# Shaping a nanobody against an XRE family transcriptional regulator

The nanobody covers a mostly helical surface on an XRE family transcriptional regulator from Pseudomonadaceae, where charged and polar side chains lie alongside aromatic ones. All structures and binding effects described here come from computation, not experiment.

Target sequence: MSATDLPKKLDELLGSGMTYKAIAERAKCDVSTVFRIRNGQISNPSYVAGTAIDQMHAELTKNGKQSLKKSAA

Starting nanobody: EVQLLESGGGLVQPGGSLRLSCAASGFTSDDYGDSWVRQAPGKGPEWVSGIRTAGGSTYYADSVKGRFTISRDNSKNTLYLQMNSLRAEDTAVYYCAREELLEDGEVGRYRGQGTLVTVSS

Backbone model:
């Protein structure tokens, strides 16, 4: 699982209206950890946090294409 | 009291360039991140670019990558956005934003008043 671009993915999640608290809850970490990942201060974030951020970002991309028909799994 | 003040917007033809500035004052934390966000008429906000305090790493939305460059002059506490190869779809009010980690564990999120960029022939 790649941690590449986690800060950018967080920028996009927050820019879409998500809160630090909502992200932190799904990533199972403190708000300060989410802030530090976004700020590039954590070079090796946990697998759980990284995976959750990736999943949230994938959901954002899927929702942003809602004018297109839902795609299969 | 904290302030972010954008400047440098204006009217420019497609293919042109502008440089936006954002002067920050009153902030005391070294633990922050700066970004540019834009809002086109009748649309929601769109993150454009960010720069991190640690290491000076820069990030760009795909729509502006290769055309826009974010930078910061720490001695002037000023954030910049160099915008090249401008297109009509870049027309928006551009805001600088700062996020900082607060002592109570929350994140302070601040945004300036914005500067208008109009790209039109």
């Amino acid at each position: 699982m790649s941690a590449t671009d986690l800060p950018k993915k967080l920028d996009e999640l927050l820019g879409s209206g998500m809160t630090y608290k909502a992200i932190a809850e799904r990533a199972k970490c403190d708000v300060s950890t989410v802030f530090r990942i976004r700020n590039g201060q954590i070079s090796n974030p946990s697998y759980v946090a990284g995976t959750a951020i990736d999943q949230m970002h994938a959901e954002l991309t899927k929702n942003g294409k809602q004018s297109l028909k839902k795609s299969a799994a | 009291e904290v302030q972010l003040l954008e400047s440098g917007g204006g009217l420019v033809q497609p293919g042109g360039s502008l440089r936006l500035s954002c002067a920050a004052s009153g902030f005391t934390s070294d633990d922050y991140g700066d970004s540019w966000v834009r809002q086109a008429p009748g649309k929601g906000p769109e993150w454009v670019s960010g720069i991190r305090t640690a290491g000076g790493s820069t990030y760009y939305a795909d729509s502006v990558k290769g055309r826009f460059t974010i930078s910061r002059d720490n001695s002037k506490n000023t954030l910049y956005l160099q915008m090249n190869s401008l297109r009509a779809e870049d027309t928006a009010v551009y805001y600088c934003a700062r996020e900082e980690l607060l002592e109570d564990g929350e994140v302070g999120r601040y945004r300036g008043q914005g500067t208008l960029v109009t790209v039109s022939s």

Numbering runs sequentially along each chain, not by an antibody scheme. Every mutation is in the binder, and each candidate is built from the best design so far, the incumbent.

## S35Y+E99F

S35 in CDR1 grazes target R38. E99 in CDR3 forms a salt bridge with R38 and both packs against and hydrogen-bonds to target Y20. The candidate is predicted to perform worse than the incumbent. No reliable pose emerges, but phenylalanine cannot supply the polar bonds, and two new rings may crowd the site.

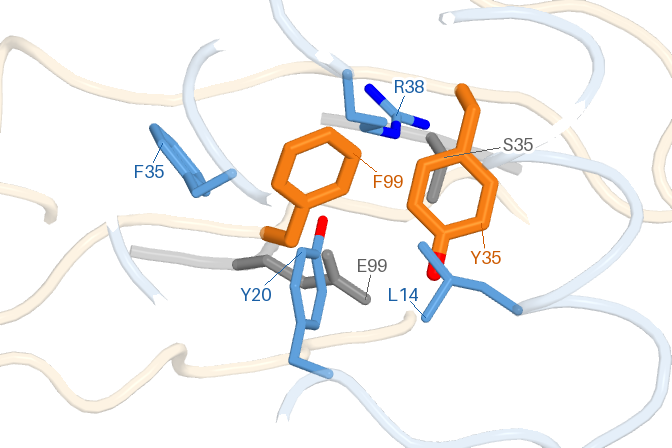
E99F+S35Y is shown with old side chains in gray, new ones in orange, and target L14, Y20, F35 and R38 in blue. Here and below, any dashes link polar atoms that lie close in one sampled model; the text counts only contacts that most of the models share.

## T53S+G55D+E103P+E106D

T53 in CDR2 brushes target N39; the other three have no persistent contact. The modelled interaction is essentially unaffected, and the incumbent stays. S53 still brushes N39, D106 just reaches target V31, and binder A54 now rests against target Q41. These positions probably lie too far out to matter much.

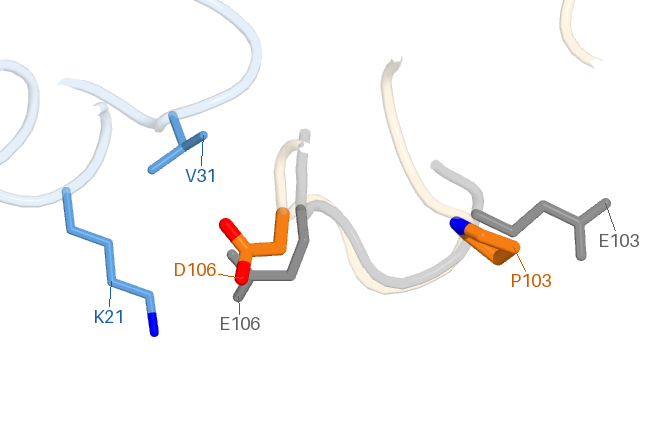
E106D+E103P appears with target K21 and V31.

## E99D

This mutation shortens the acid that engages target Y20 and R38 by one methylene. The model estimates that it boosts binding, so E99D is carried forward. D99 retains both packing and hydrogen bonding with Y20 but lacks the salt bridge here. The shorter chain may fit more comfortably, although the contacts do not explain the gain.

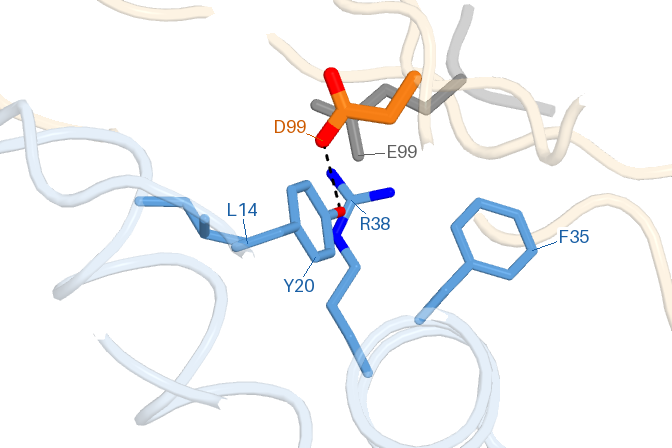
E99D is shown among target L14, Y20, F35 and R38.

## R52K+D99E

In the incumbent, R52 in CDR2 lies against target N39, and D99 holds target Y20. The pair weakens predicted affinity. K52 keeps the N39 contact and pairs with target D11, but approaches the similarly charged target R38; E99 regains its salt bridge. Undoing E99D could account for the loss, leaving lysine's role uncertain.

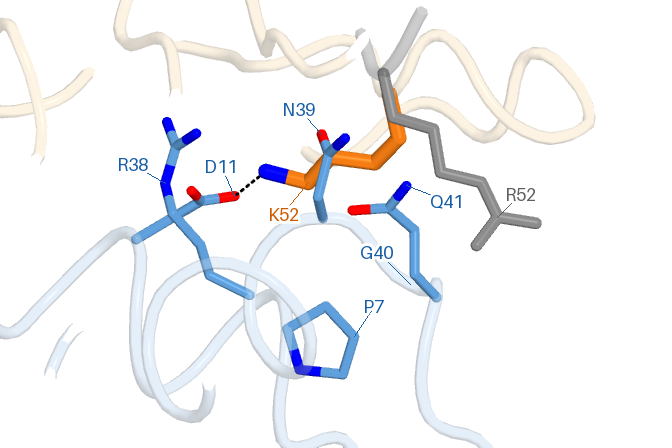
R52K appears with target P7, D11, R38 and N39.

## S35E+R52T+L101W+R109M

S35 grazes target R38, and R52 meets target N39. In CDR3, L101 rests on target S32 and F35, while R109 lies against target L14 and Y20 and hydrogen-bonds to the M18 backbone. Computed against the incumbent, the outcome is strongly negative for binding. Without a dependable pose, the added bulk at 101 and the removal of two arginines are only suspects.

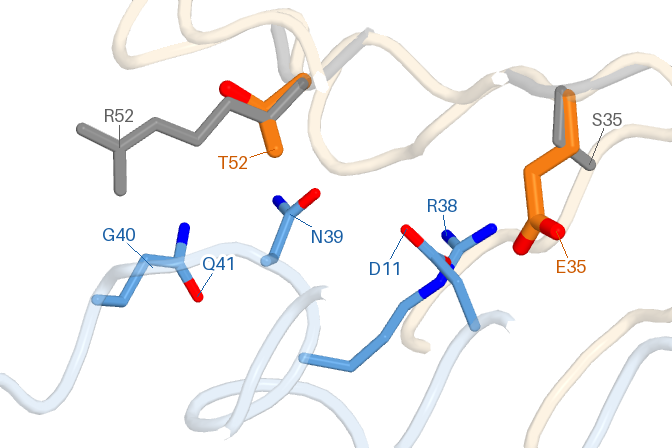
R52T+S35E is overlaid on the incumbent's pose near target D11, R38 and N39.

## D99E+G108A

D99 engages target Y20, whereas G108 has no lasting partner. This candidate is expected to bind less well than the incumbent. E99 recovers the salt bridge to target R38 but loses the Y20 hydrogen bond; binder D31 leaves target F35, and binder K65 nears target K8. The result again suggests that aspartate fits better, though G108A may contribute.

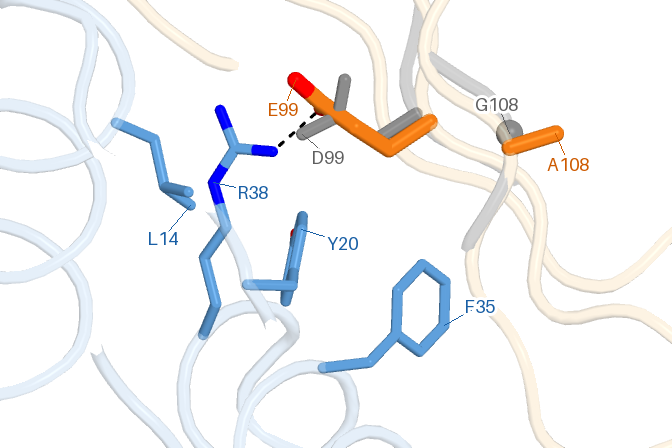
D99E+G108A is drawn with target L14, Y20, F35 and R38.

## S29Y+G33S+Y59D+R109E

In CDR1, S29 has no regular contact and G33 skims target F35, R38 and N39. Y59 in CDR2 rests on target P7, and R109 engages target L14, M18 and Y20. The predicted interaction benefits, and all four mutations are carried forward.

S33 hydrogen-bonds to R38, while Y29 remains unengaged. D59 lies against target K8, although close to the target acids D5 and D11, and E109 keeps only Y20. Binder V37 meets target G15, and binder K65 nears K8. The new hydrogen bond may help, but no mutation can be credited alone.

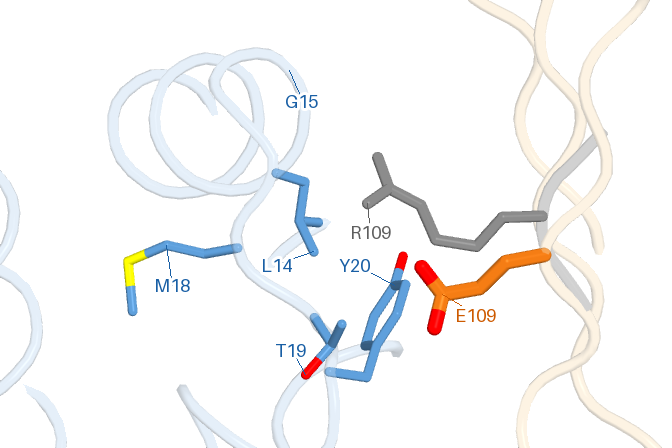
R109E is shown beside target L14, G15, M18 and Y20.

## D59Y+L102G

D59 sits against target K8; L102 makes no consistent contact. The model estimates diminished binding. Y59 only grazes target D11, and a new hydrogen bond from binder S33 to target N39 does not compensate. An acid may suit the neighborhood of K8, or glycine may loosen CDR3.

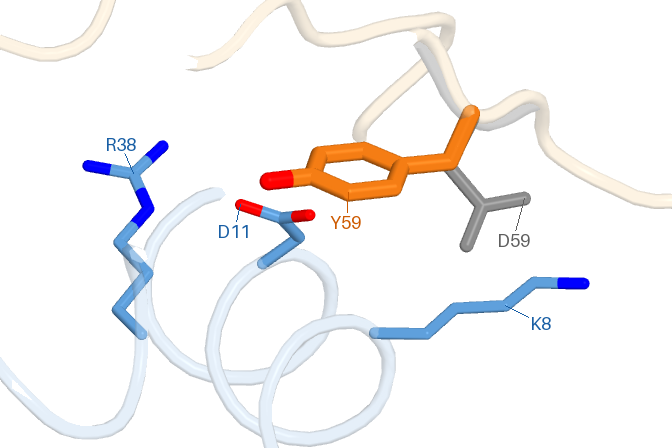
D59Y appears with target K8, D11 and R38.

## L101D

L101 covers target S32 and F35. Replacing it sharply weakens predicted affinity, and no trustworthy pose is found. This single mutation isolates the position: a carboxylate probably pays heavily to shed water beside the aromatic ring, where leucine packs readily.

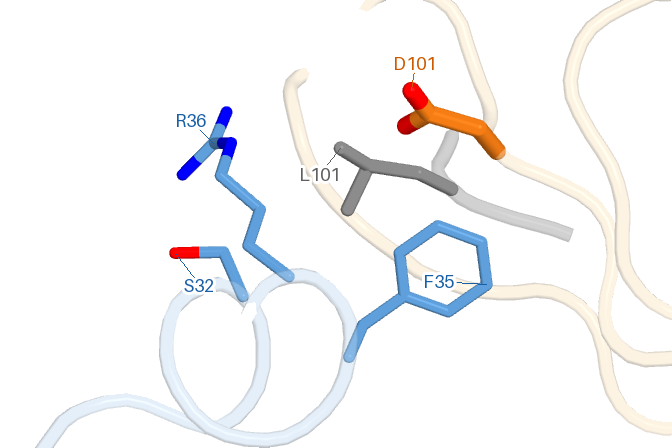
L101D is superimposed on the incumbent's pose beside target S32, F35 and R36.

## T53N

T53 lightly touches target N39. Compared with the incumbent, computed binding is flat, and the mutation is not kept. N53 brushes target N39 and Q41, consistent with a tolerant position on the rim.

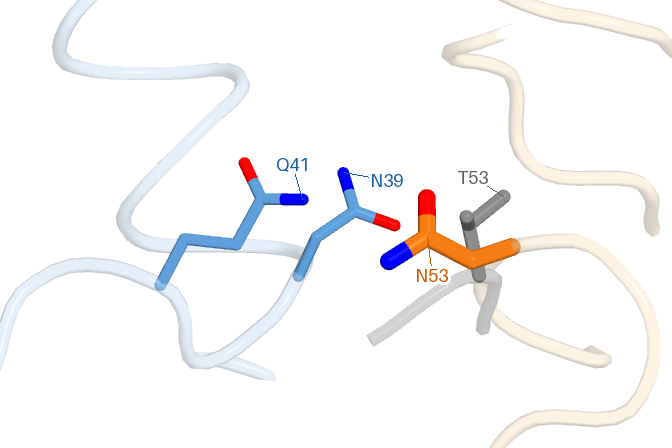
T53N is drawn with target N39 and Q41.

## S33G+A54G

S33 hydrogen-bonds to target R38, and A54 skims target N39 and Q41. The candidate is predicted to perform on par with the incumbent, which stays. Both glycines make only glancing contacts. Binder V37 leaves target G15, while binder D59 no longer lies near target D11. The serine's hydrogen bond seems dispensable, or reduced repulsion offsets its loss.

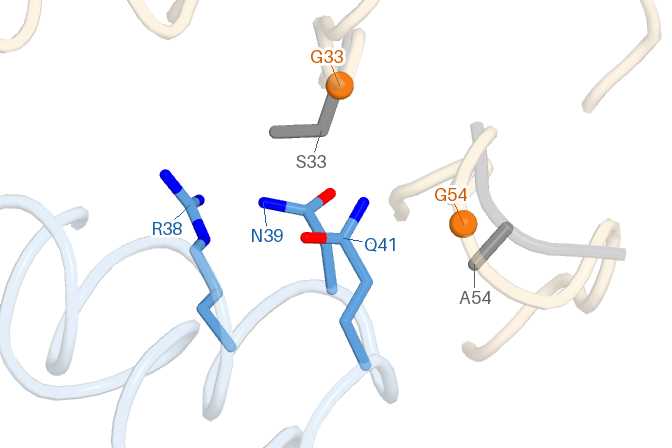
S33G+A54G appears with target R38, N39 and Q41.

## S33N+E109R

S33 bonds to target R38, and E109 rests on target Y20. The modelled interaction benefits, making this candidate the incumbent. N33 both hydrogen-bonds to and packs against R38. The restored R109 lies along target L14 and Y20 and bonds to the backbones of L14 and M18. Together these gains plausibly outweigh R109's proximity to R38 and the loss of binder V37's contact with target G15.

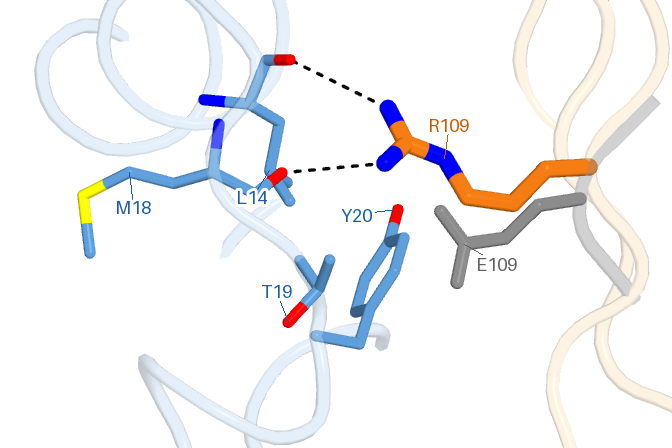
E109R is shown with target L14, M18, T19 and Y20.

## D31L+Y32F+G105A+V107L

D31 packs against target F35 and hydrogen-bonds to target Q41; V107 spans target Y20 and F35. Y32 and G105 touch the target only lightly. The model estimates greatly diminished binding. L31 keeps packing but cannot make the hydrogen bond, L107 also reaches target V31, and binder N33 loses target R38. Larger side chains may displace the loops.

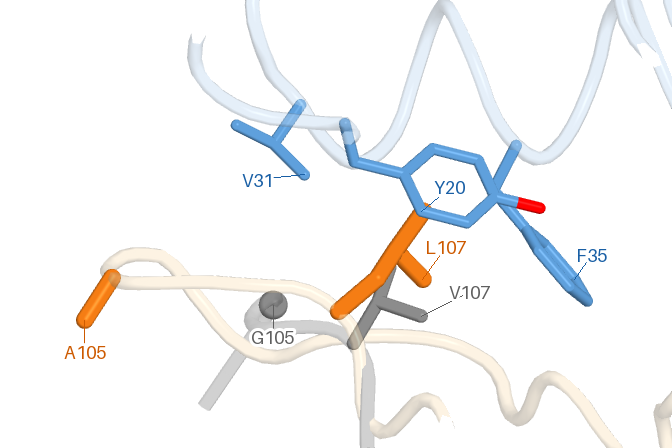
V107L+G105A appears with target Y20, V31 and F35.

## E100H+G105L

In CDR3, E100 brushes target F35, and G105 skims target V31 and S32. The pair severely weakens predicted affinity and yields no convincing pose. Such faint contacts do not explain the loss; either original residue may support the loop's shape.

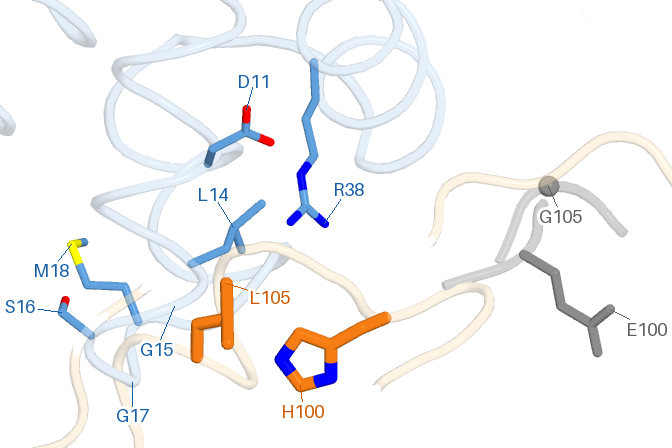
E100H+G105L is laid onto the incumbent's pose, with target D11, L14, M18 and R38 drawn.

## D31G+T53V+D59E+V107P

D31 engages target F35 and Q41, T53 grazes target N39, D59 meets target K8, and V107 spans target Y20 and F35. Against the incumbent, the computed outcome is negative for binding. P107 keeps its partners and adds target V31, but G31 loses the Q41 bond, E59 leaves K8, and binder N33 releases target R38. Weakened CDR1 anchoring is one likely cause.

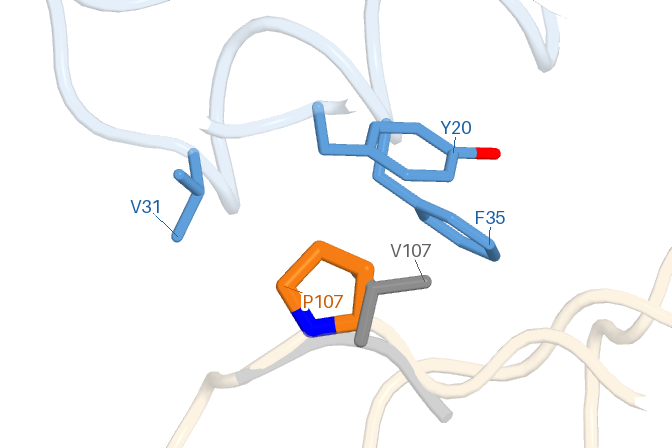
V107P is drawn with target Y20, V31 and F35.

## R52Q+L101E+G105N+V107A

R52 now pairs with target D11, bonds to the target R38 backbone and contacts P7 and N39. L101 and V107 flank target F35, while G105 skims target V31 and S32. The candidate is predicted to perform far worse than the incumbent.

Q52 retains only N39, A107 retains only target Y20, and E101 places a charge against F35. Binder R109 also loses its backbone hydrogen bonds. These changes apparently outweigh N105's new bonds to the V31 and S32 backbones and a salt bridge from binder D59 to target K8.

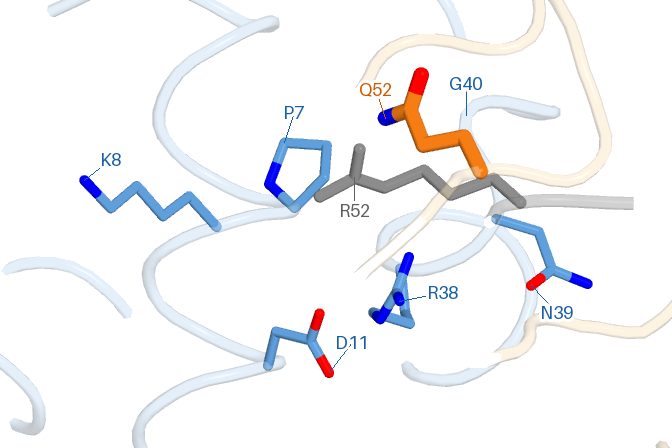
R52Q appears with target P7, D11, R38 and N39.

## N33W+L101Q

N33 holds target R38, and L101 covers target S32 and F35. The predicted interaction suffers badly. W33 lies against target D11 and R38 without the hydrogen bond, while Q101 keeps leucine's partners. Tryptophan may be too bulky, and a polar amide probably suits F35 poorly.

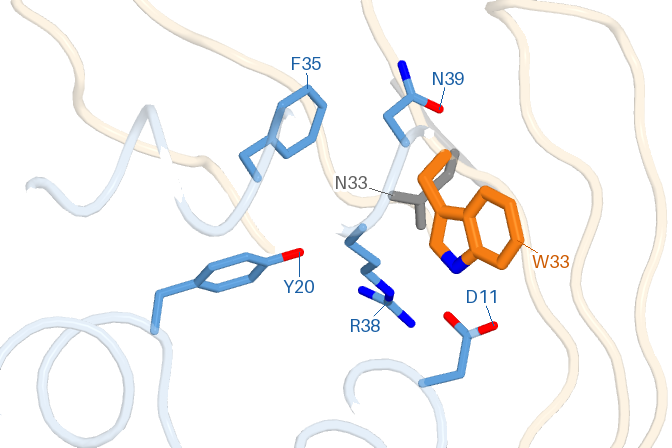
N33W is shown with target D11, Y20, F35, R38 and N39.

## The final design: S29Y+G33N+Y59D+E99D

The best design overall is the S33N+E109R candidate. It is predicted to bind far better than the starting nanobody, and its interface is modelled with confidence.

Final sequence: EVQLLESGGGLVQPGGSLRLSCAASGFTYDDYNDSWVRQAPGKGPEWVSGIRTAGGSTDYADSVKGRFTISRDNSKNTLYLQMNSLRAEDTAVYYCARDELLEDGEVGRYRGQGTLVTVSS

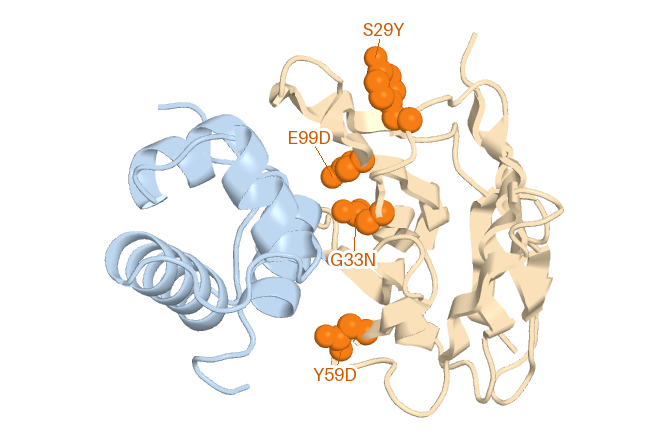
The final complex shows the target in pale blue and the binder in pale orange, with side chains that differ from the start as orange spheres.

## What this target wants from a binder

The predictions favor moderately sized aliphatic side chains against target Y20 and F35, supplied by binder L101 and V107, with the clearest evidence at 101. They prefer a short acid at 99, which in the final model bonds to both Y20 and R38 of the target.

Around this center, the favored design places a compact hydrogen-bonding residue at 33 against target R38, D31 against target Q41, R52 against target D11, and R109 against the backbone of target L14 and M18. Binder D59 joins framework W47, Y60 and D62 around target K8. These preferences are less certain, because the loop positions change only in groups and those framework residues are never varied.

The predictions tolerate small substitutions at 53 but disfavor an acid at 101, along with combinations that add bulk at 33, 35 or 105 or remove R52. An extra salt bridge or hydrogen bond does not by itself improve predicted binding when neighboring contacts are lost.